Nanobody designs against nucleoid-associated protein EVA72_01815

Target sequence: MASIGKLMKQAAKMQQQMQEAQAQLADKVVEASSGGGAVKVSATCDGAVKSIKIDPDAVDADDISMLEDMVLGAVNQALEKGRETQASEMGKLTGGAGGMGLPGF

Starting nanobody, numbered sequentially along the chain: QVQLQESGGGLVQAGGSLRLSCAASRSDFRIGLANWYRQPPGMQRELVATIFSNGKTKYADSVKGRFTISRDRARNTVYLQMNSLKPEDTGVYYCNAMLKSRRTGRVYEYWGQGTQVTVSS

Folding the sequences together gives this model.
């Protein structure tokens, strides 16, 4: 049976590891594109869109909705990739925490 | 349910020509920006050519001067004319396009199933 002091030490270490992992996600960049690379988006894995690059040849003043949908698609893909990476990295910590023992006391 | 259908692939001798076609299955969708990709044996898929909604075109360096992408708006079809074919051009060629619904204005991205091009020496 783990003591209250041991549990509090384990919780503090977990919190520190999660804070460090969250900070590292802000520096980790994912990319997505649409329209064969006509729109390219990068985003951080903590959910910030970092850049949008649009090929000038993809701009058609008579059909702006085509460009808007390509941008929307690429942004959503980049954010989804970021969420998948975040879930994988945080899953390693919670899986490690489960393995490191909050036992079913 | 709209689909893109490629055709025109096959076996051809080096120096020969093929014309690939990519057609949208429904007339209530129009092809805007379109791409041809290829996947050589054992390699990753690579962009070959793009035609933009305004008609401008771009090509991979490896195919410039030999390949021409074009669009027939009346037939709702995109073509890839491939001339002076080389064994290195062998692969599965895929059509990719942004299709716009004429009814709703919504835009969808679609891929074709692919068509095999084999260039023998």
């Amino acid at each position: 049976m783990a003591s209250i002091g041991k549990l509090m030490k384990q919780a503090a270490k977990m919190q520190q590891q999660m804070q460090e992992a969250q900070a590292q996600l802000a520096d980790k960049v994912v990319e997505a594109s649409s329209g064969g690379g006509a729109v390219k988006v990068s985003a951080t894995c903590d959910g910030a869109v970092k850049s949008i690059k649009i090929d000038p040849d993809a701009v058609d003043a008579d059909d702006i909705s085509m460009l808007e949908d390509m941008v929307l698609g690429a942004v959503n893909q980049a954010l989804e990739k970021g969420r998948e990476t975040q879930a994988s990295e945080m899953g390693k910590l919670t899986g490690g925490a489960g393995g490191m023992g909050l036992p079913g006391f | 349910q709209v689909q893109l259908q490629e055709s025109g692939g096959g076996l051809v001798q080096a120096g020969g020509s093929l014309r690939l076609s990519c057609a949208a299955s429904r007339s209530d969708f129009r092809i805007g920006l379109a791409n041809w990709y290829r996947q050589p044996p054992g390699m990753q898929r690579e962009l070959v050519a793009t035609i933009f909604s305004n008609g401008k075109t771009k090509y991979a360096d490896s195919v410039k001067g030999r390949f021409t992408i074009s669009r027939d708006r009346a037939r709702n079809t995109v073509y890839l004319q491939m001339n002076s074919l080389k064994p290195e051009d062998t692969g599965v060629y895929y059509c990719n396009a942004m299709l716009k619904s004429r009814r709703t204005g919504r835009v969808y991205e679609y891929w074709g199933q692919g068509t095999q091009v084999t260039v023998s020496s």

All structures and binding effects here come from computer modelling, not from measurement.

1. M98F and V107Y both lie in the nanobody's CDR3, where M98 rests on target M66 and M70, and V107 on target M66 and D69. Predicted affinity rises sharply, and this becomes the working design. F98 covers target S34, G35 and M70, while Y107 keeps the backbone hydrogen bond to D69, extends over S65 and hydrogen-bonds to D63. The rings probably cover this surface more fully, though their contributions cannot be separated.

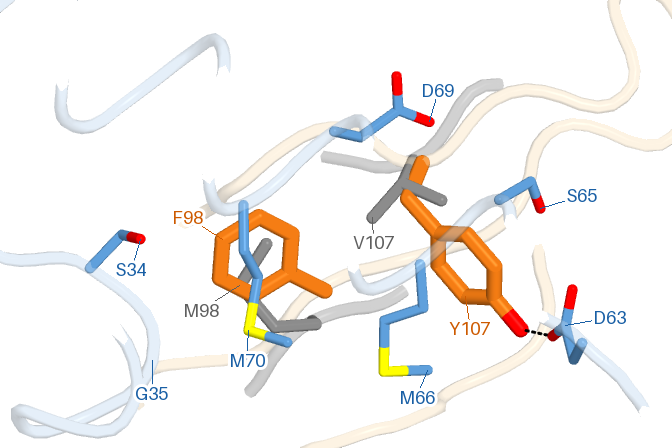
V107Y and M98F near target S34, G35, D63, M66, D69 and M70, with old side chains gray, new ones orange and target residues blue. In every panel, a dashed line is a polar contact in that particular model; the discussion ignores those that don't recur across predictions.

2. L33S shrinks a CDR1 leucine lying against target G35, M66 and M70, and N54R replaces a CDR2 asparagine that grazes target D57. The calculation favors the pair, and both are kept. S33 makes little contact, R54 lies against target D60, and neighboring S53 gains a hydrogen bond to that aspartate. Positive charge plausibly suits this acidic loop.

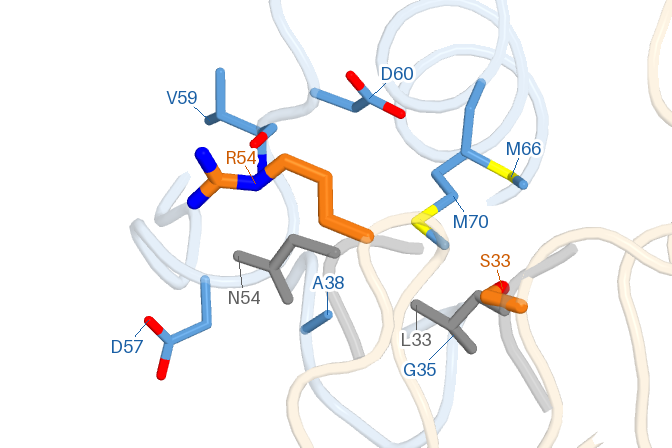
L33S and N54R with target G35, D57, D60, M66 and M70.

3. N35A trims a CDR1 residue that brushes target G35 and G36, while S53N replaces the CDR2 serine bonded to target D60. The modelled interaction gets stronger, so both join the working design. N53 hydrogen-bonds to target D60 and D63 and touches M66. A35 itself makes little contact, but may leave room for nanobody T50, which now bonds to the target's G36 backbone.

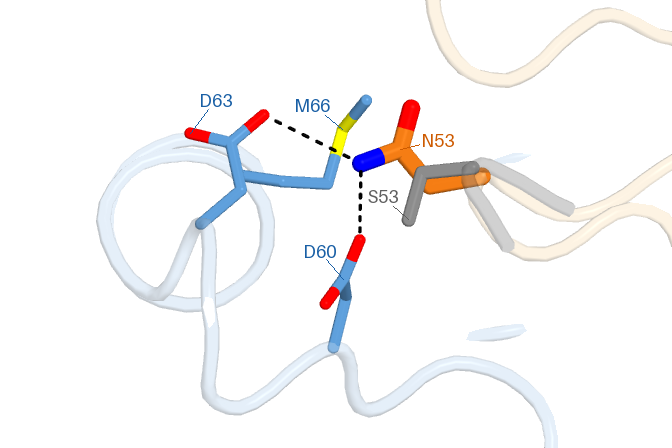
S53N beside target D60, D63 and M66.

4. T50W replaces that CDR2 threonine, and R106Y removes a CDR3 arginine salt-bridged to target E68 and D69. The predicted effect is strongly negative. The model finds no reliable binding arrangement, so crowding at the target's glycine loop and lost charge pairing are only possible explanations.

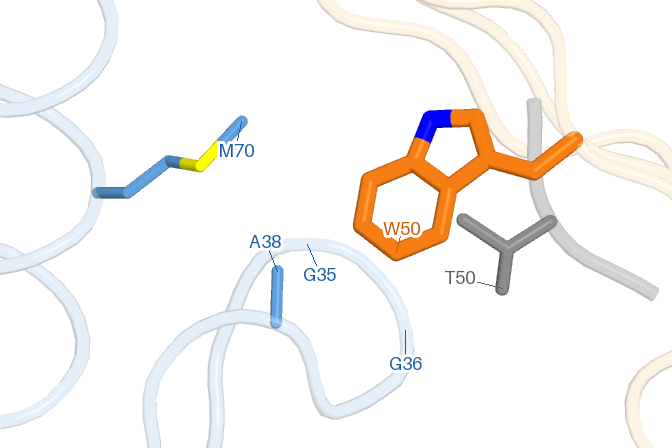
T50W with target G35, G36, A38 and M70.

5. S33L restores leucine where serine now touches target M66, and Y107T removes the ring spanning target D63, S65, M66 and D69. This design ranks lower. T107 keeps the backbone bond but loses target D63 and S65. L33 reaches target G35 and M70, yet nanobody F98 loses M66, suggesting that the leucine competes for space.

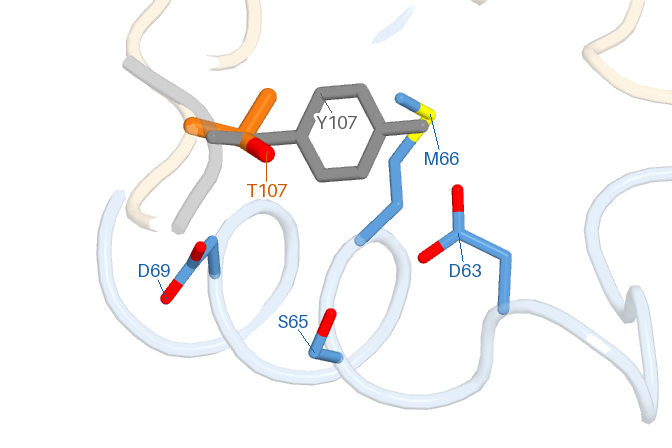
Y107T against target D63, S65, M66 and D69.

6. R54K swaps the arginine lying against target D60, and E109W replaces a CDR3 glutamate hydrogen-bonded to target Q77. Predicted affinity falls steeply. K54 still touches D60, and W109 settles on target S34, G35 and M70. The Q77 bond disappears, as does nanobody N53's bond to target D63, so the added bulk may disturb the wider fit.

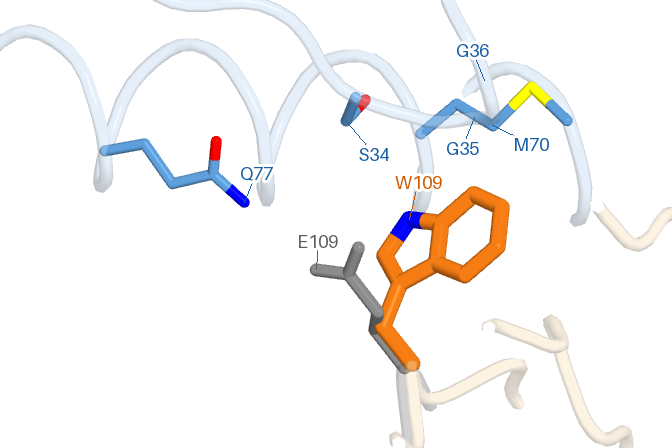
E109W among target S34, G35, M70 and Q77.

7. F98W enlarges the ring on target S34, G35, M66 and M70, while Y107H exchanges the tyrosine bonded to target D63. The ranking is essentially unchanged, and the working design stays. W98 trades target G35 for D69, and H107 hydrogen-bonds to both D63 and D69. Both positions appear to accept another ring with similar chemistry.

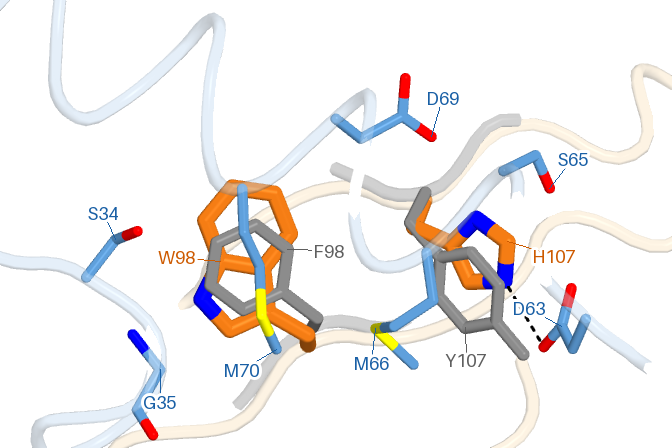
Y107H and F98W with target S34, D63, M66, D69 and M70.

8. N53F replaces the amide bonded to target D60 and D63, and R106H the arginine paired with target E68 and D69. The calculation strongly disfavors them. F53 retains only its contact with target M66, H106 makes a hydrogen bond to D69, and nanobody K100 loses its salt bridge to D63. Leaving these carboxylates with fewer partners is the likely cost.

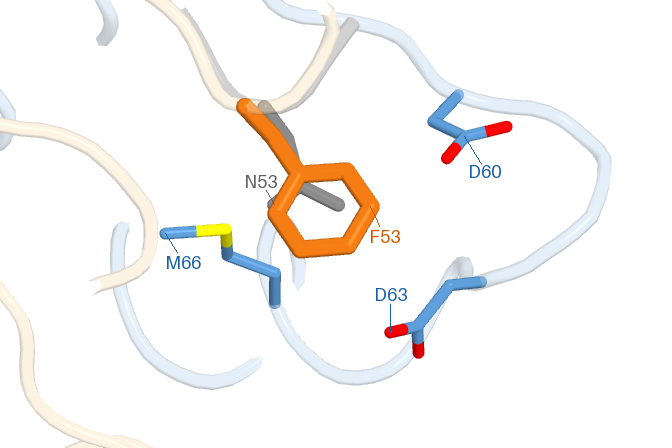
N53F near target D60, D63 and M66.

9. S33L and N53S return two residues touching target M66 to their starting identities, with N53 also the partner of target D60 and D63. The modelled interaction weakens. S53 bonds to neither aspartate, and although L33 gains contacts, nanobody T50, F52 and F98 all lose some. Serine seems too short to bridge the aspartates, and leucine may again crowd its neighbors.

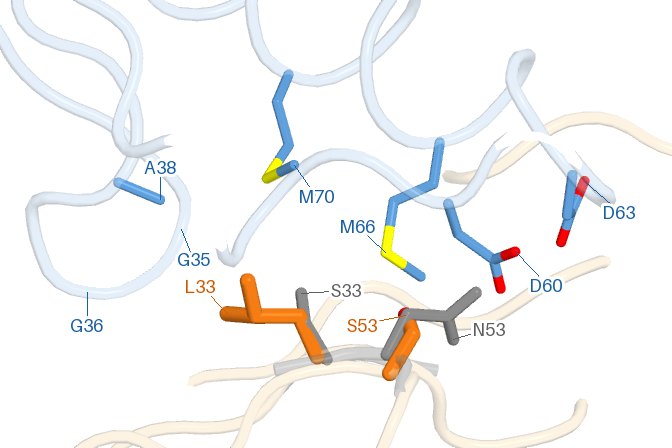
S33L and N53S with target G35, D60, D63, M66 and M70.

10. T50F replaces the threonine bonded to the target's G36 backbone, and F98I the ring over target S34, G35, M66 and M70. The predicted effect is negative. F50 lies on the glycines without a hydrogen bond, framework residue L47 loses target G36, and I98 misses S34. Bulk at 50, the missing ring at 98, or both could be responsible.

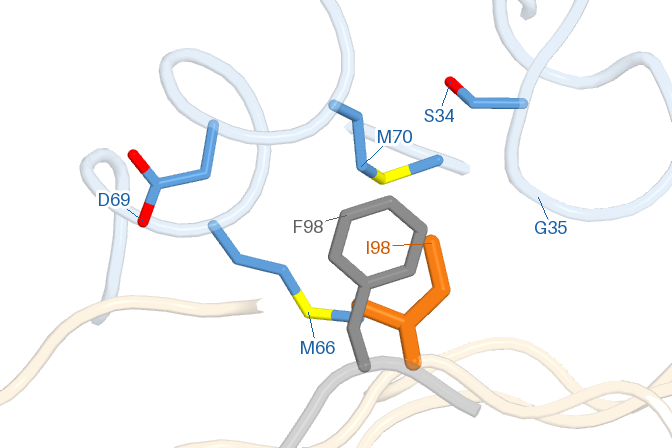
F98I with target S34, G35, M66 and M70.

11. F98Y adds a hydroxyl to the same ring, and R106N removes the charge facing target E68 and D69. Predicted affinity drops. Y98 still covers both target methionines, but N106 only skims target S65, and nanobody Y107 loses its backbone bond to D69. The arginine may help hold this part of CDR3 against the helix.

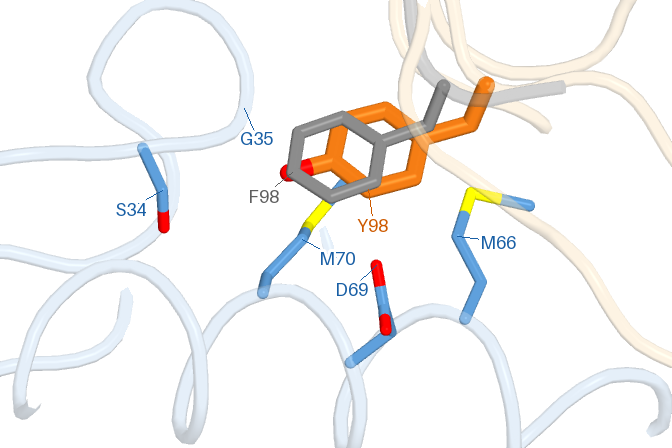
F98Y near target G35, M66, D69 and M70.

12. F52E replaces the CDR2 ring resting on target A38, D55, D57 and A58, while R106Q neutralizes the partner of target E68 and D69. The design ranks far lower. No dependable complex emerges, so there are no new contacts to read. A carboxylate beside two aspartates would be expected to repel them, compounding the loss of the arginine.

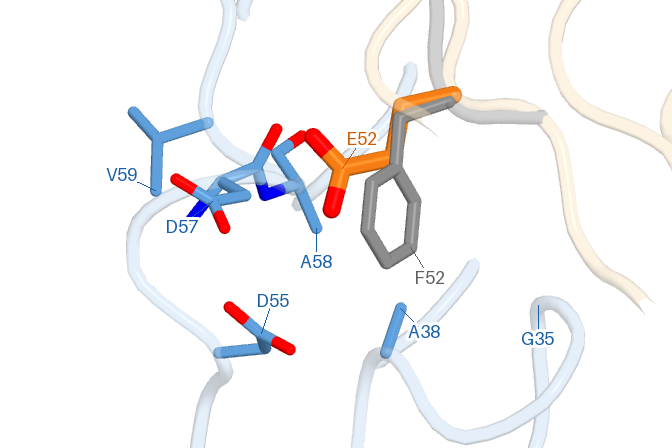
F52E, laid onto the earlier design's pose, beside target A38, D55, D57 and A58.

13. N53K puts a charge where asparagine bonds to target D60 and D63, and Y107T removes the ring running from target D63 to D69. The calculation disfavors the combination. K53 forms salt bridges with both aspartates, but T107 touches only target M66, and nanobody R106 loses its bridge to D69. The new charge pairs apparently cannot offset the looser CDR3.

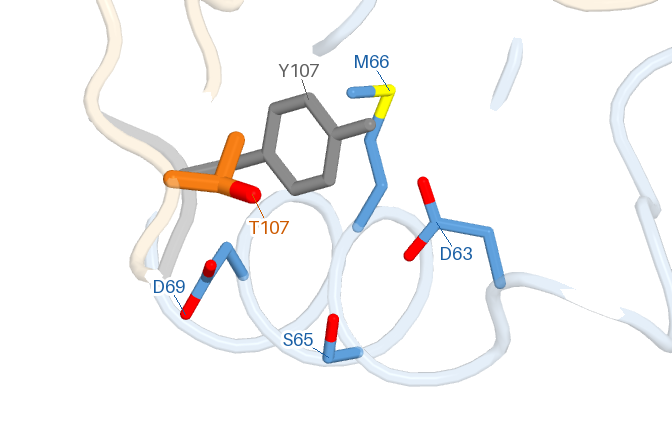
Y107T with target D63, S65, M66 and D69.

14. K58V removes a CDR2 lysine salt-bridged to target D55 and D57, and Y107W enlarges the ring bonded to target D63. The modelled interaction becomes much weaker. W107 preserves most of the tyrosine's contacts, whereas V58 has no lasting hold on the target. That points toward the lost lysine, without clearing the tryptophan.

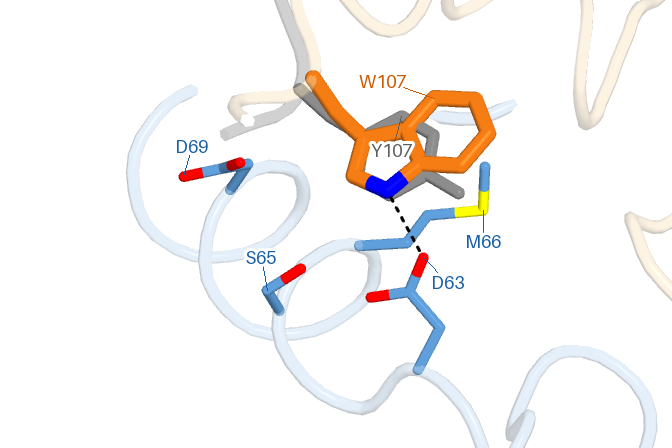
Y107W against target D63, S65, M66 and D69.

15. R54K changes the cation beside target D60, and Y107F deletes the hydroxyl facing target D63. Predicted affinity falls. Both new residues pack as before, but target D63 loses its hydrogen bonds from nanobody positions 107 and 53. Those bonds probably matter, although lysine may also be a poor substitute for arginine here.

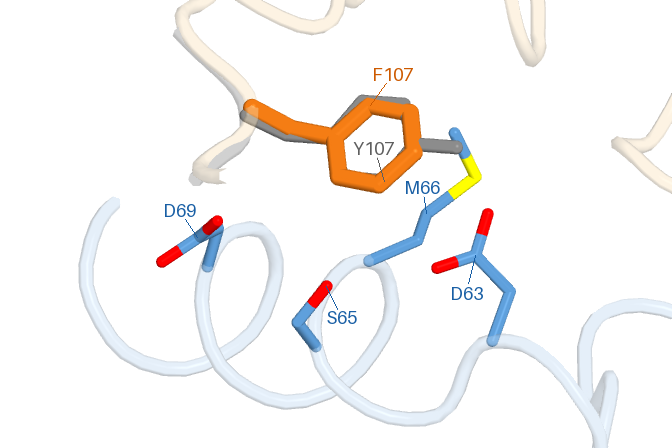
Y107F beside target D63, S65, M66 and D69.

16. T50A removes the hydroxyl bonded to the target's G36 backbone, and F98Y adds one to the ring over target S34, G35, M66 and M70. The predicted effect is about neutral, and neither change is kept. A50 still touches G36, and Y98 reproduces the phenylalanine's contacts. The threonine's bond thus looks dispensable, and R106N becomes the likelier cause of the decline in design 11.

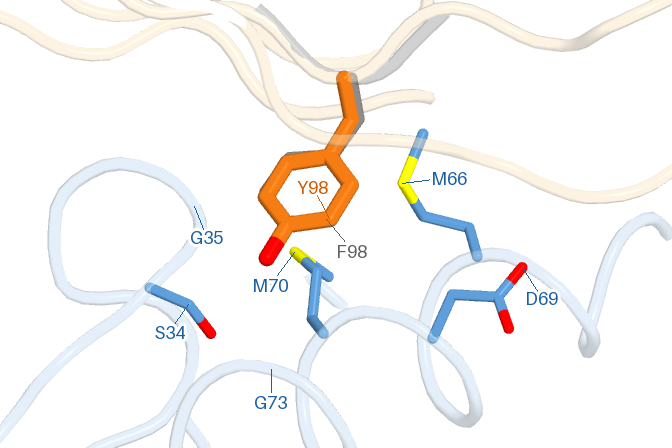
F98Y with target S34, G35, M66 and M70.

17. G32V adds a side chain where CDR1 grazes target M66, and K58H replaces the lysine bridging target D55 and D57. This design ranks lower. H58 offers the aspartates hydrogen bonds in place of salt bridges, and V32 packs against M66 as nanobody S33 and F98 lose it. Weaker charge pairing and crowding may both contribute.

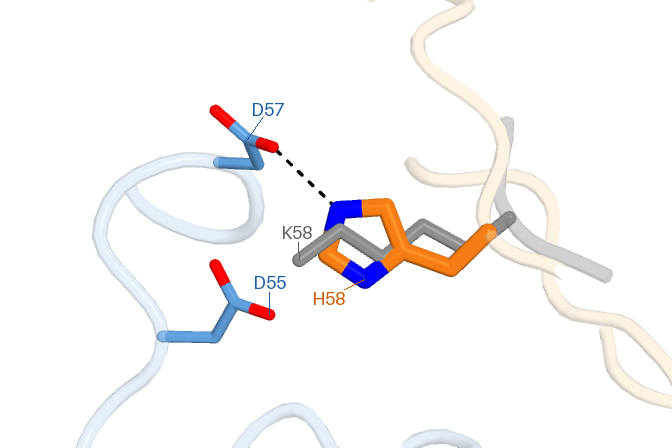
K58H facing target D55 and D57.

18. F52T removes the ring on target A38, D55, D57 and A58, and R54D reverses the charge beside target D60. The predicted effect is heavily negative. T52 reaches only target A58, D54 sits close to the like-charged D60, and nanobody K56 and K100 lose their salt bridges. Repulsion and lost packing probably loosen the interface together.

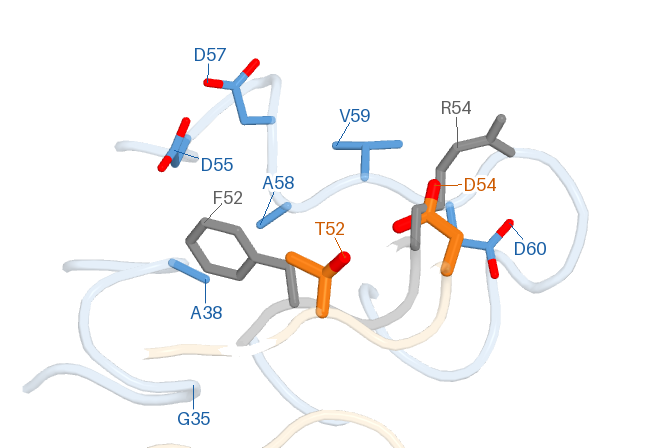
F52T and R54D with target A38, D55, D57, A58 and D60.

The best design overall is design 3, which carries L33S, N35A, S53N, N54R, M98F and V107Y. It ranks far above the start and has a confidently predicted interface.

Final sequence: QVQLQESGGGLVQAGGSLRLSCAASRSDFRIGSAAWYRQPPGMQRELVATIFNRGKTKYADSVKGRFTISRDRARNTVYLQMNSLKPEDTGVYYCNAFLKSRRTGRYYEYWGQGTQVTVSS

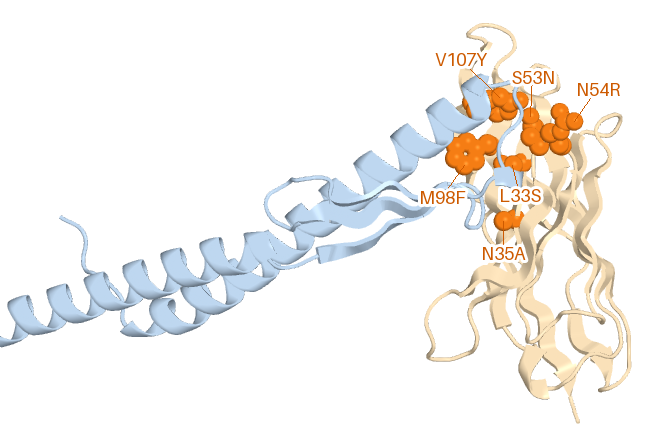
The final complex, with the target pale blue, the nanobody pale orange and side chains that differ from the start as orange spheres.

The predictions favor a binder that meets this target's acidic surface with cations and hydrogen-bond donors. Nanobody K56 and K58 pair with the target's D55/D57 patch, N53 and R54 meet D60, N53 and K100 engage D63, and R106 pairs with E68 and D69. At the other edge, nanobody E109 bonds to target Q77.

Aromatic residues supply the main packing: phenylalanine at nanobody position 52, a ring at 98 over target M66 and M70 (phenylalanine, tyrosine or tryptophan), and a ring at 107 that can also bond to target D63 (tyrosine or histidine). Small residues are favored at nanobody positions 32, 33, 35 and 50, near the target's glycine loop and methionines.

The calculations argue against acidic residues at nanobody positions 52 and 54, removing the charge at 58 or 106, and large side chains at 50 or 109. Because every design pairs two changes, these preferences for individual positions remain inferences.